Designing a minibinder against a TerB family protein

The target is a TerB family tellurite resistance protein from a Myxococcales bacterium, possibly one domain of it. The site is a largely helical surface, with nonpolar side chains bordered by charged ones.

Target sequence: MSRKPPSTSTIQQPMTDEDRVDLGAIAFVFLACSELTDCDLSSAEMGAIVSRIHTWLPVGDEPAVERALRAAVAEYEALETAEARLDQLGAHAARLRARLNHEQRTRIITDLITIAEADGRVLDAERGFIEAAARTFEVDLCACDPRASDPRACS

Starting binder, 69 residues: QRRRSAREYARYIFRLVLRLLESDDFEGALASGISPEELAELIEEFEDFYDDFQLFFLQRFLRRLRRRA

Modelled complex:
């Protein structure tokens, strides 16, 4: 009884929407890059997806990563057409854009590049997807990847 | 009201492109209805109703058509 706890321990830090990252939406965006570009989702790409999602959680909460990825896979598979999948991708991306700051949105793009490079080379279709994601998130692709498509596009 | 109708038409165009991409008779379907140039103009007319991922998909389709030229 010698010391009372600090009074700040009874006041929860307000949890804002900015403090809660929607891992399910992020997982869906990462999954869609491989699935909508006709790339086989390799074990290397899946491993990269899991690894990049994990970095969005500063504390080790591996069950949360597994839940987010499982939910994204289930959602993607339940959407039976490319139209429905693209509609849902747009909805997830719009919510992410609205809630993430510029640094976080840039992080999404660098994560996509890392995942696409997991097999050694980014396919042209994956590059197109990443360019569309960069426009959606208002991210300068040249700042994320100096080897992006054409150096003159950066000038 | 009019914007809702235009959005519905933009969705119809997108579904049309998807059906063309999945058709074994891709060339016959185009020849019977609309030229690649007309479809490209239609997509551009309604581009404000598509997000960037949808535009990426539509542009992949248009590039496939142009490789035949």

All structures and binding outcomes here come from a model; none is measured. Initially, binder helix 1 lies against target A82, E83 and L86, while helix 4 reaches a nonpolar patch around target L89, F129 and A132. Each mutant is compared with its parent, the best design so far.

1. With F14W and R15Y in helix 1 and F56R in helix 4, predicted affinity falls sharply. No reliable pose emerges. Binder R15 can no longer form its salt bridge to target E83, position 14 grows beside target L86, and a charge replaces the ring lying on target G128 and F129. Any of these could be costly.

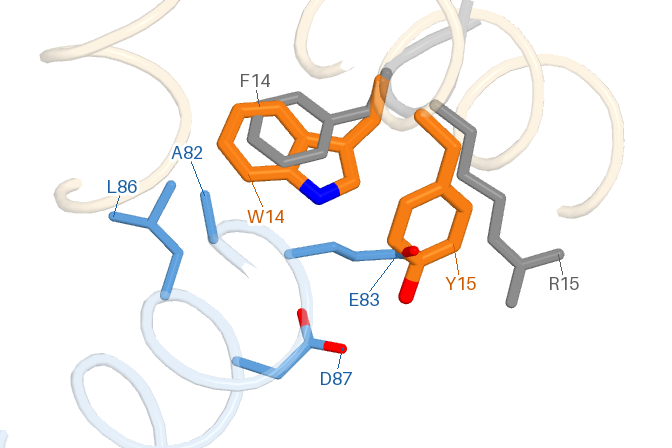
R15Y and F14W laid onto the parent's pose near target E83 and L86, with old side chains gray, new ones orange and target residues blue. Throughout, dashed lines are the polar contacts of just the one model drawn; the text counts only contacts that most of the models share.

2. The mutant carrying R15Q, F53Y and R60Y ranks far lower. The model cannot place it with confidence. In the parent, R15 and R60 pair with target E83 and D38, which neutral replacements cannot do. Tyrosine also adds a hydroxyl to binder F53, the helix 4 ring nestled among target L89, A93, F129, A132, A133 and T136.

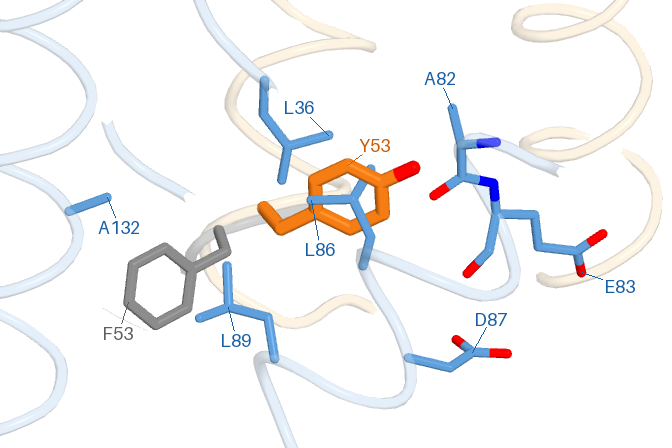
F53Y superimposed on the parent's pose, with target L86, L89 and A132.

3. Predicted binding is greatly reduced by F14H, D52L and F53Y. Leucine cannot keep the salt bridge from binder D52, in helix 4, to target R135, and both rings become more polar. Burying polar groups without partners is a plausible penalty, though there is no dependable pose to check.

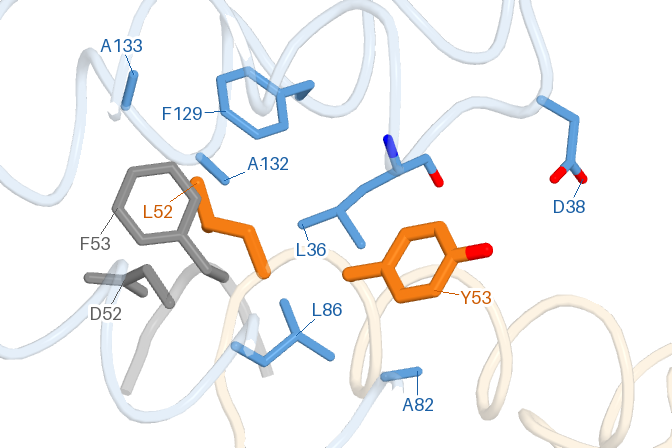
F53Y and D52L laid onto the parent's pose near target F129, A132 and A133.

4. R11E, L18N and F56E make a mutant that is far inferior by the score. Its placement is uncertain. In helix 1, R11 only grazes target E83 and L18 rests on target A82 and E83. The edits bring like charges together and make the nonpolar contacts at binder 18 and 56 polar, both possible liabilities.

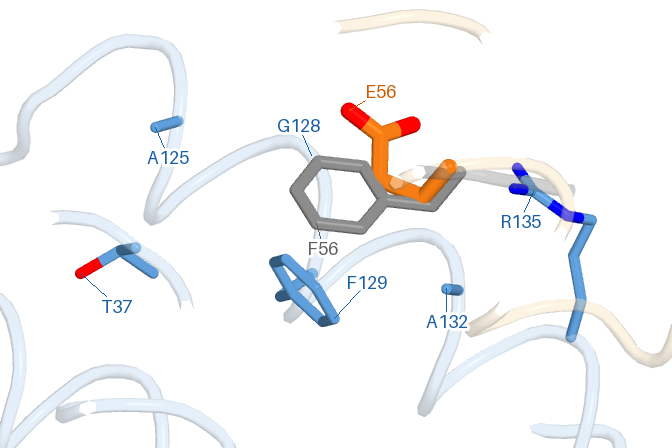
F56E with target A125, G128, F129 and A132.

5. Combining F14Y, F56N and R60I ranks much worse. No convincing complex forms in the model. Binder R60 had hydrogen-bonded to the backbone of target L36 as well as pairing with target D38, and isoleucine can do neither. Asparagine may also be a poor cover for target F129.

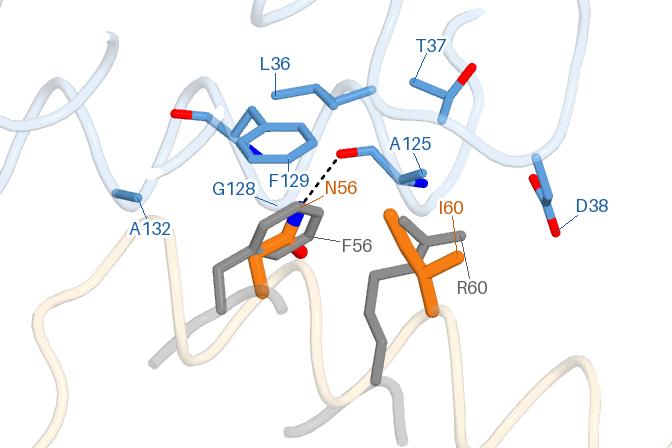
F56N and R60I among target L36, D38, G128 and F129.

6. After F14H, Q54N and R60Q, predicted affinity falls steeply. The pose is unresolved. Binder Q54, in helix 4, donates a hydrogen bond to target D87 in the parent, and the shorter asparagine may not reach. The nonpolar ring at 14 and the charge at 60 go too, so the causes cannot be separated.

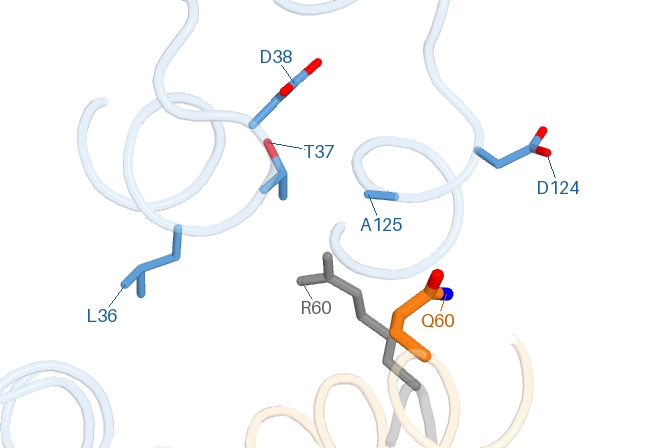
R60Q near target L36, T37 and D38.

7. R11P, R15K and F53Y together rank far below the parent. Again the model settles on no pose. Lysine keeps the charge facing target E83, but proline tends to disrupt a helix. F53Y recurs in mutants that fare badly, making its hydroxyl a suspect, although it is never tested alone.

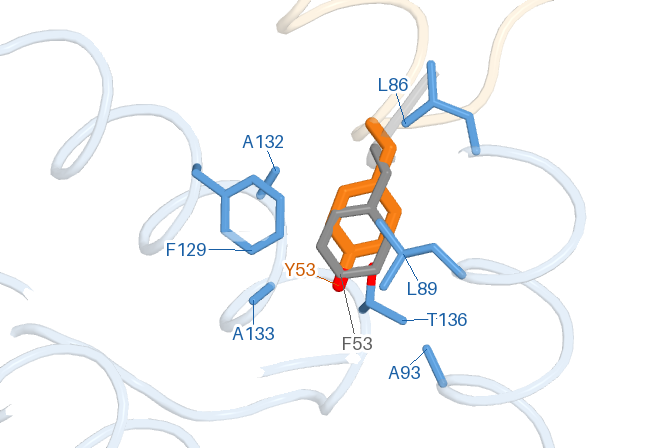
F53Y among target L89, A93, F129 and A133.

8. With F14H, D52A and Q54H, predicted binding is strongly reduced. Alanine removes the acid that paired with target R135, and histidine changes the geometry of the donor facing target D87. Lacking a trustworthy pose, we cannot tell whether these matter more than the polar ring at binder 14.

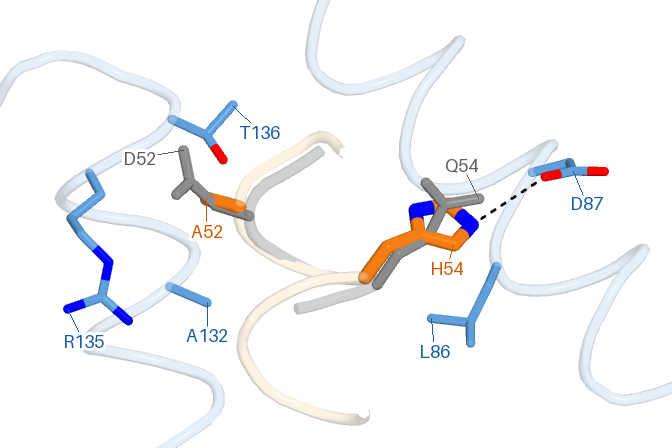
D52A and Q54H with target D87, A132 and R135.

9. The F14Y, L18H and F53W mutant ranks lower. Binder W53 touches the same target residues as phenylalanine did, and H18 adds a hydrogen bond to the backbone of target E83. However, Y14 loses contact with target L86, and binder Q54 loses its bond to target D87. The patch evidently has room for tryptophan, so the cost may lie elsewhere.

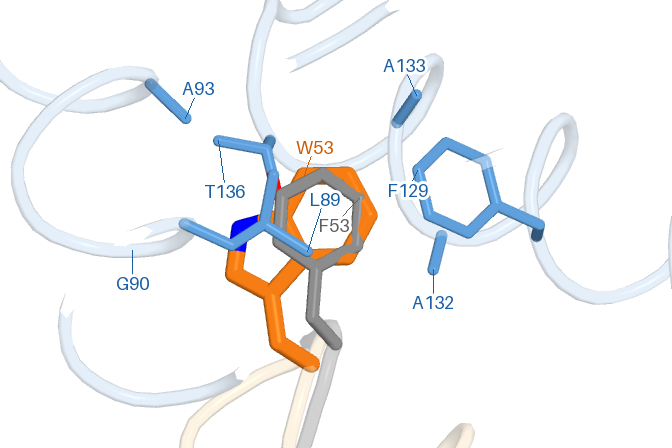
F53W among target L89, A93, F129, A132 and T136.

10. R11Q, L18R and F57M leave the mutant far inferior by the score. It has no well-defined pose. A long, charged side chain replaces the leucine on target A82, and flexible methionine replaces the helix 4 ring on target L86. Poorer nonpolar packing is one possible explanation.

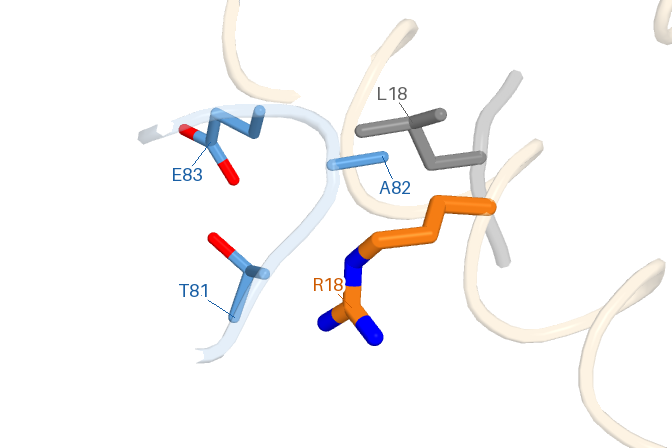
L18R beside target T81, A82 and E83.

11. With S5E, D51N and F56A, predicted affinity rises, and this mutant becomes the parent. Binder position 5, in helix 1, stays clear of the target. Loop residue D51 only brushed target G90; N51 packs against it and hydrogen-bonds to the backbone of target L86, since an amide can donate where a carboxylate cannot. A56 still touches target G128 and F129.

The smaller side chain may let helix 4 settle differently: binder F53 gains target C33 and G90, while target T136 trades its contact with F53 for a hydrogen bond to binder D52. The bond from binder Q54 to target D87 is lost. No edit can be credited alone.

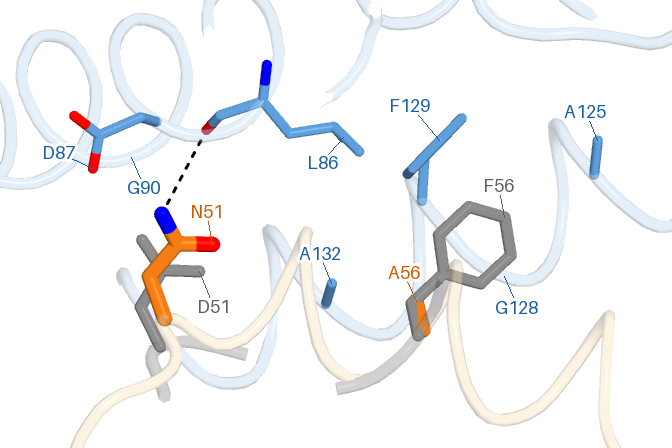
F56A and D51N with target L86, G90, G128 and F129.

12. R15P, D52E and R64M rank much lower than the new parent. The model finds no secure placement. The salt bridges from binder R15 to target E83 and from R64, in helix 4, to target D38 become impossible, and proline may distort helix 1. Lengthening the acid at 52 is chemically the mildest change.

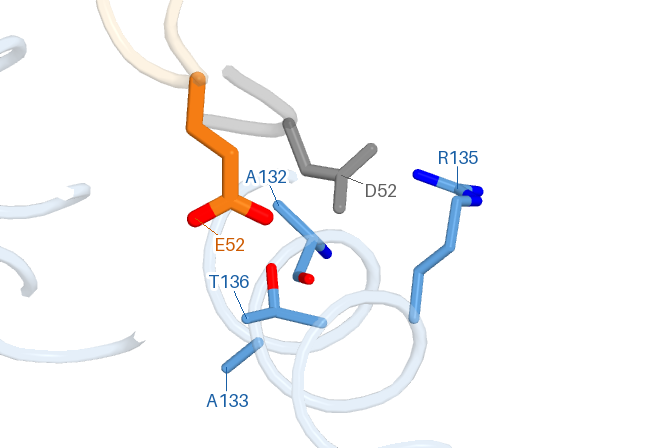
D52E laid onto the parent's pose near target A132, R135 and T136.

13. Predicted binding is improved by F14L, D52E and F53W, which are all carried forward. Binder E52 forms a salt bridge to target R135 in place of the hydrogen bond to target T136. W53 extends its packing to target T136 and hydrogen-bonds to the backbone of target F129, as an indole NH can.

L14 leaves target E83 and L86, but binder L18 now reaches L86, and binder R11 and Q54 both engage target D87. Binder R60 loses its bond to target L36, and R64 its bridge to target D38. D52E and F53W each appeared in a lower-ranked mutant, so their context matters.

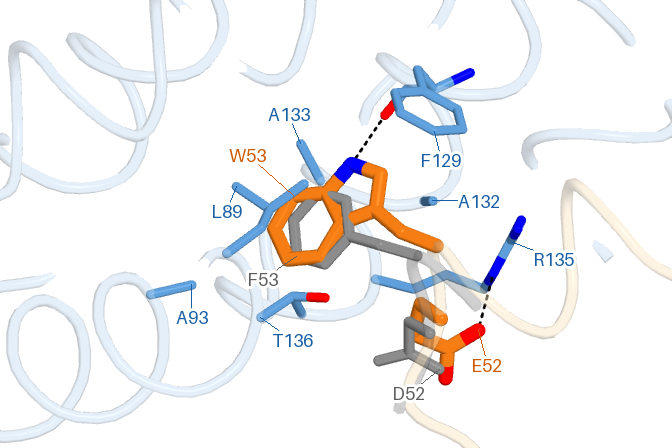
F53W and D52E with target L89, F129, R135 and T136.

14. The mutant with W53F, F57A and R60D is superior by the score and becomes the parent. The restored F53 packs on target L89, G90, A93, A132 and A133, giving up tryptophan's hydrogen bond. Binder F57 lay on target L36, L86 and F129, whereas A57 only skims the last two. D60 touches target A125, as R60 did. Binder R67 gains a salt bridge to target D124, while Q54 stops packing on target L86. With so much packing lost, the contacts do not fully explain the gain.

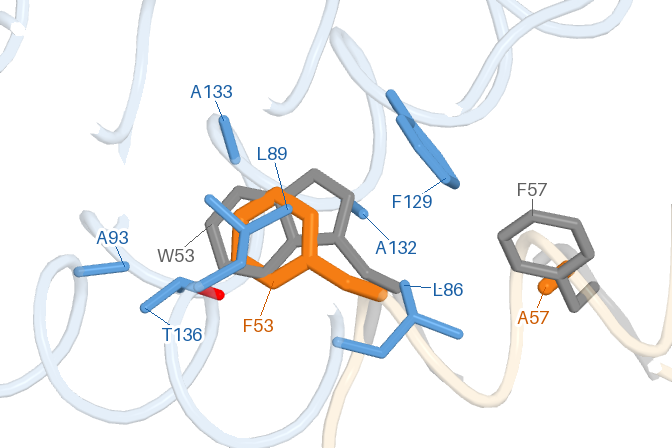
W53F and F57A near target L86, L89, F129 and A132.

15. Predicted affinity falls a long way with L16A, S23A and Q54V. Neither helix 1 position, 16 or 23, holds a steady target contact before or after. V54 packs on target L86 but cannot hydrogen-bond to target D87. Binder L18 leaves target A82, while binder E22 gains contacts with target T81 and A82. The lost bond may matter, though mutant 11 improved without it; L16A could also loosen the binder's fold.

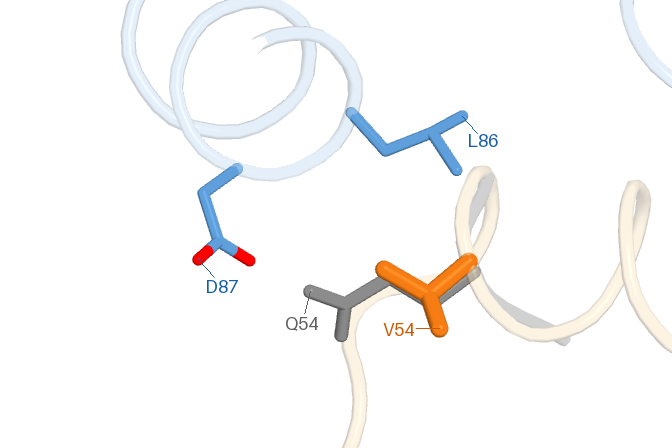
Q54V beside target L86 and D87.

16. F53R, A57P and D60E rank far worse. No pose is credible. Arginine brings a charge to the nonpolar patch around target L89 and A93, and proline interrupts helix 4. Either seems more disruptive than lengthening the acid beside target A125.

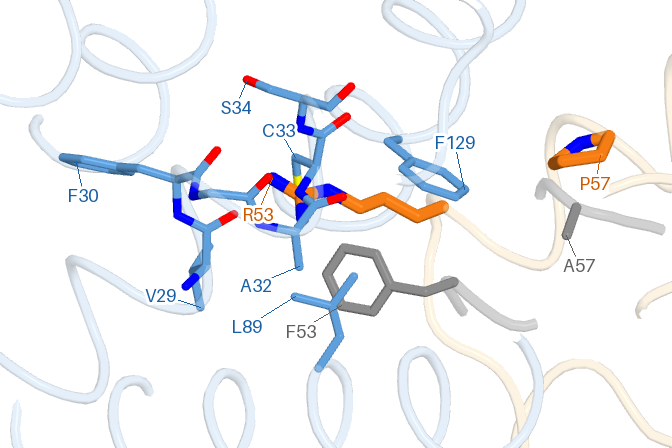
F53R and A57P superimposed on the parent's pose, with target C33, L89 and F129.

17. With Q54F, R63Q and R64Q, all in helix 4, predicted binding is heavily reduced. The binder shifts, and F54 lies on target E83 and L86 instead of bonding to target D87. Binder 63 loses a faint contact with target D124, and 64 remains unengaged. As with valine, nonpolar packing at 54 appears a poor substitute for glutamine.

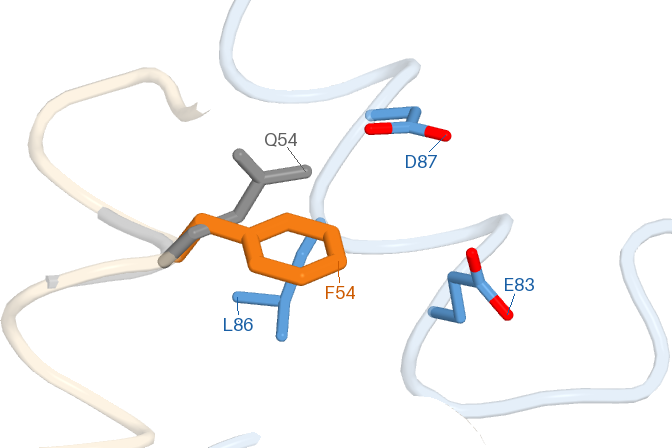
Q54F with target E83, L86 and D87.

18. N51S, E52S and A56Y give a mutant that ranks far lower. Its pose cannot be established. The short serines may reach neither the backbone of target L86 nor target R135, and tyrosine may crowd target F129, where alanine fitted.

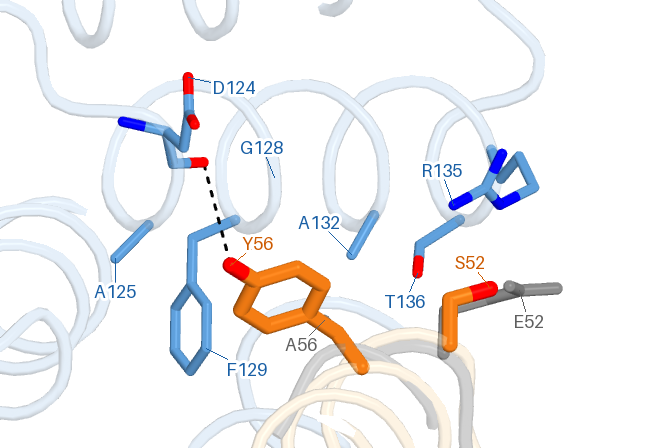
A56Y and E52S near target G128, F129, A132 and R135.

The best design is mutant 14, which ranks far above the start and has a confidently predicted interface. It carries S5E, F14L, D51N, D52E, F56A, F57A and R60D.

Final sequence: QRRREAREYARYILRLVLRLLESDDFEGALASGISPEELAELIEEFEDFYNEFQLAALQDFLRRLRRRA

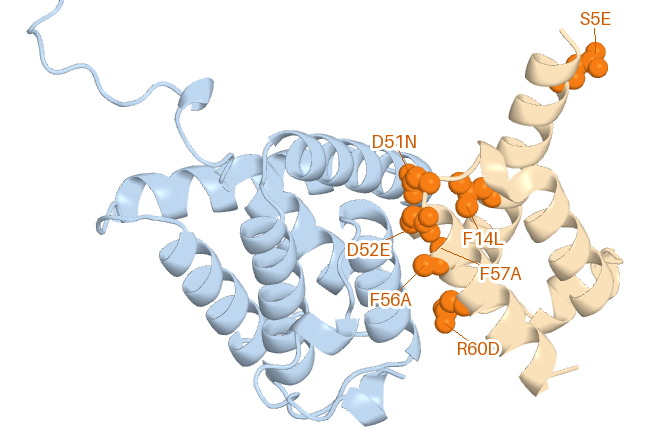
The final complex, target pale blue and binder pale orange, with side chains that differ from the start as orange spheres.

What does this target want? Since edits came in groups, each preference is an inference. The predictions favor phenylalanine or tryptophan at binder 53, against target L89, G90, A93, A132 and A133, with alanines nearby at 56 and 57. Around that ring they favor asparagine at 51 for the backbone of target L86, an acid at 52 beside target R135, and glutamine at 54 for target D87. Farther along, binder D60 rests on target A125 and R67 pairs with target D124. On helix 1, they favor arginines at 11 and 15 facing target E83 and leucine at 18 on target A82 and L86. Aromatic rings at 14, 56 and 57 are dispensable.

The predictions argue against tyrosine or arginine at 53, polar or charged side chains at 18 and 56, nonpolar ones at 54, replacing R15, and proline within either contacting helix.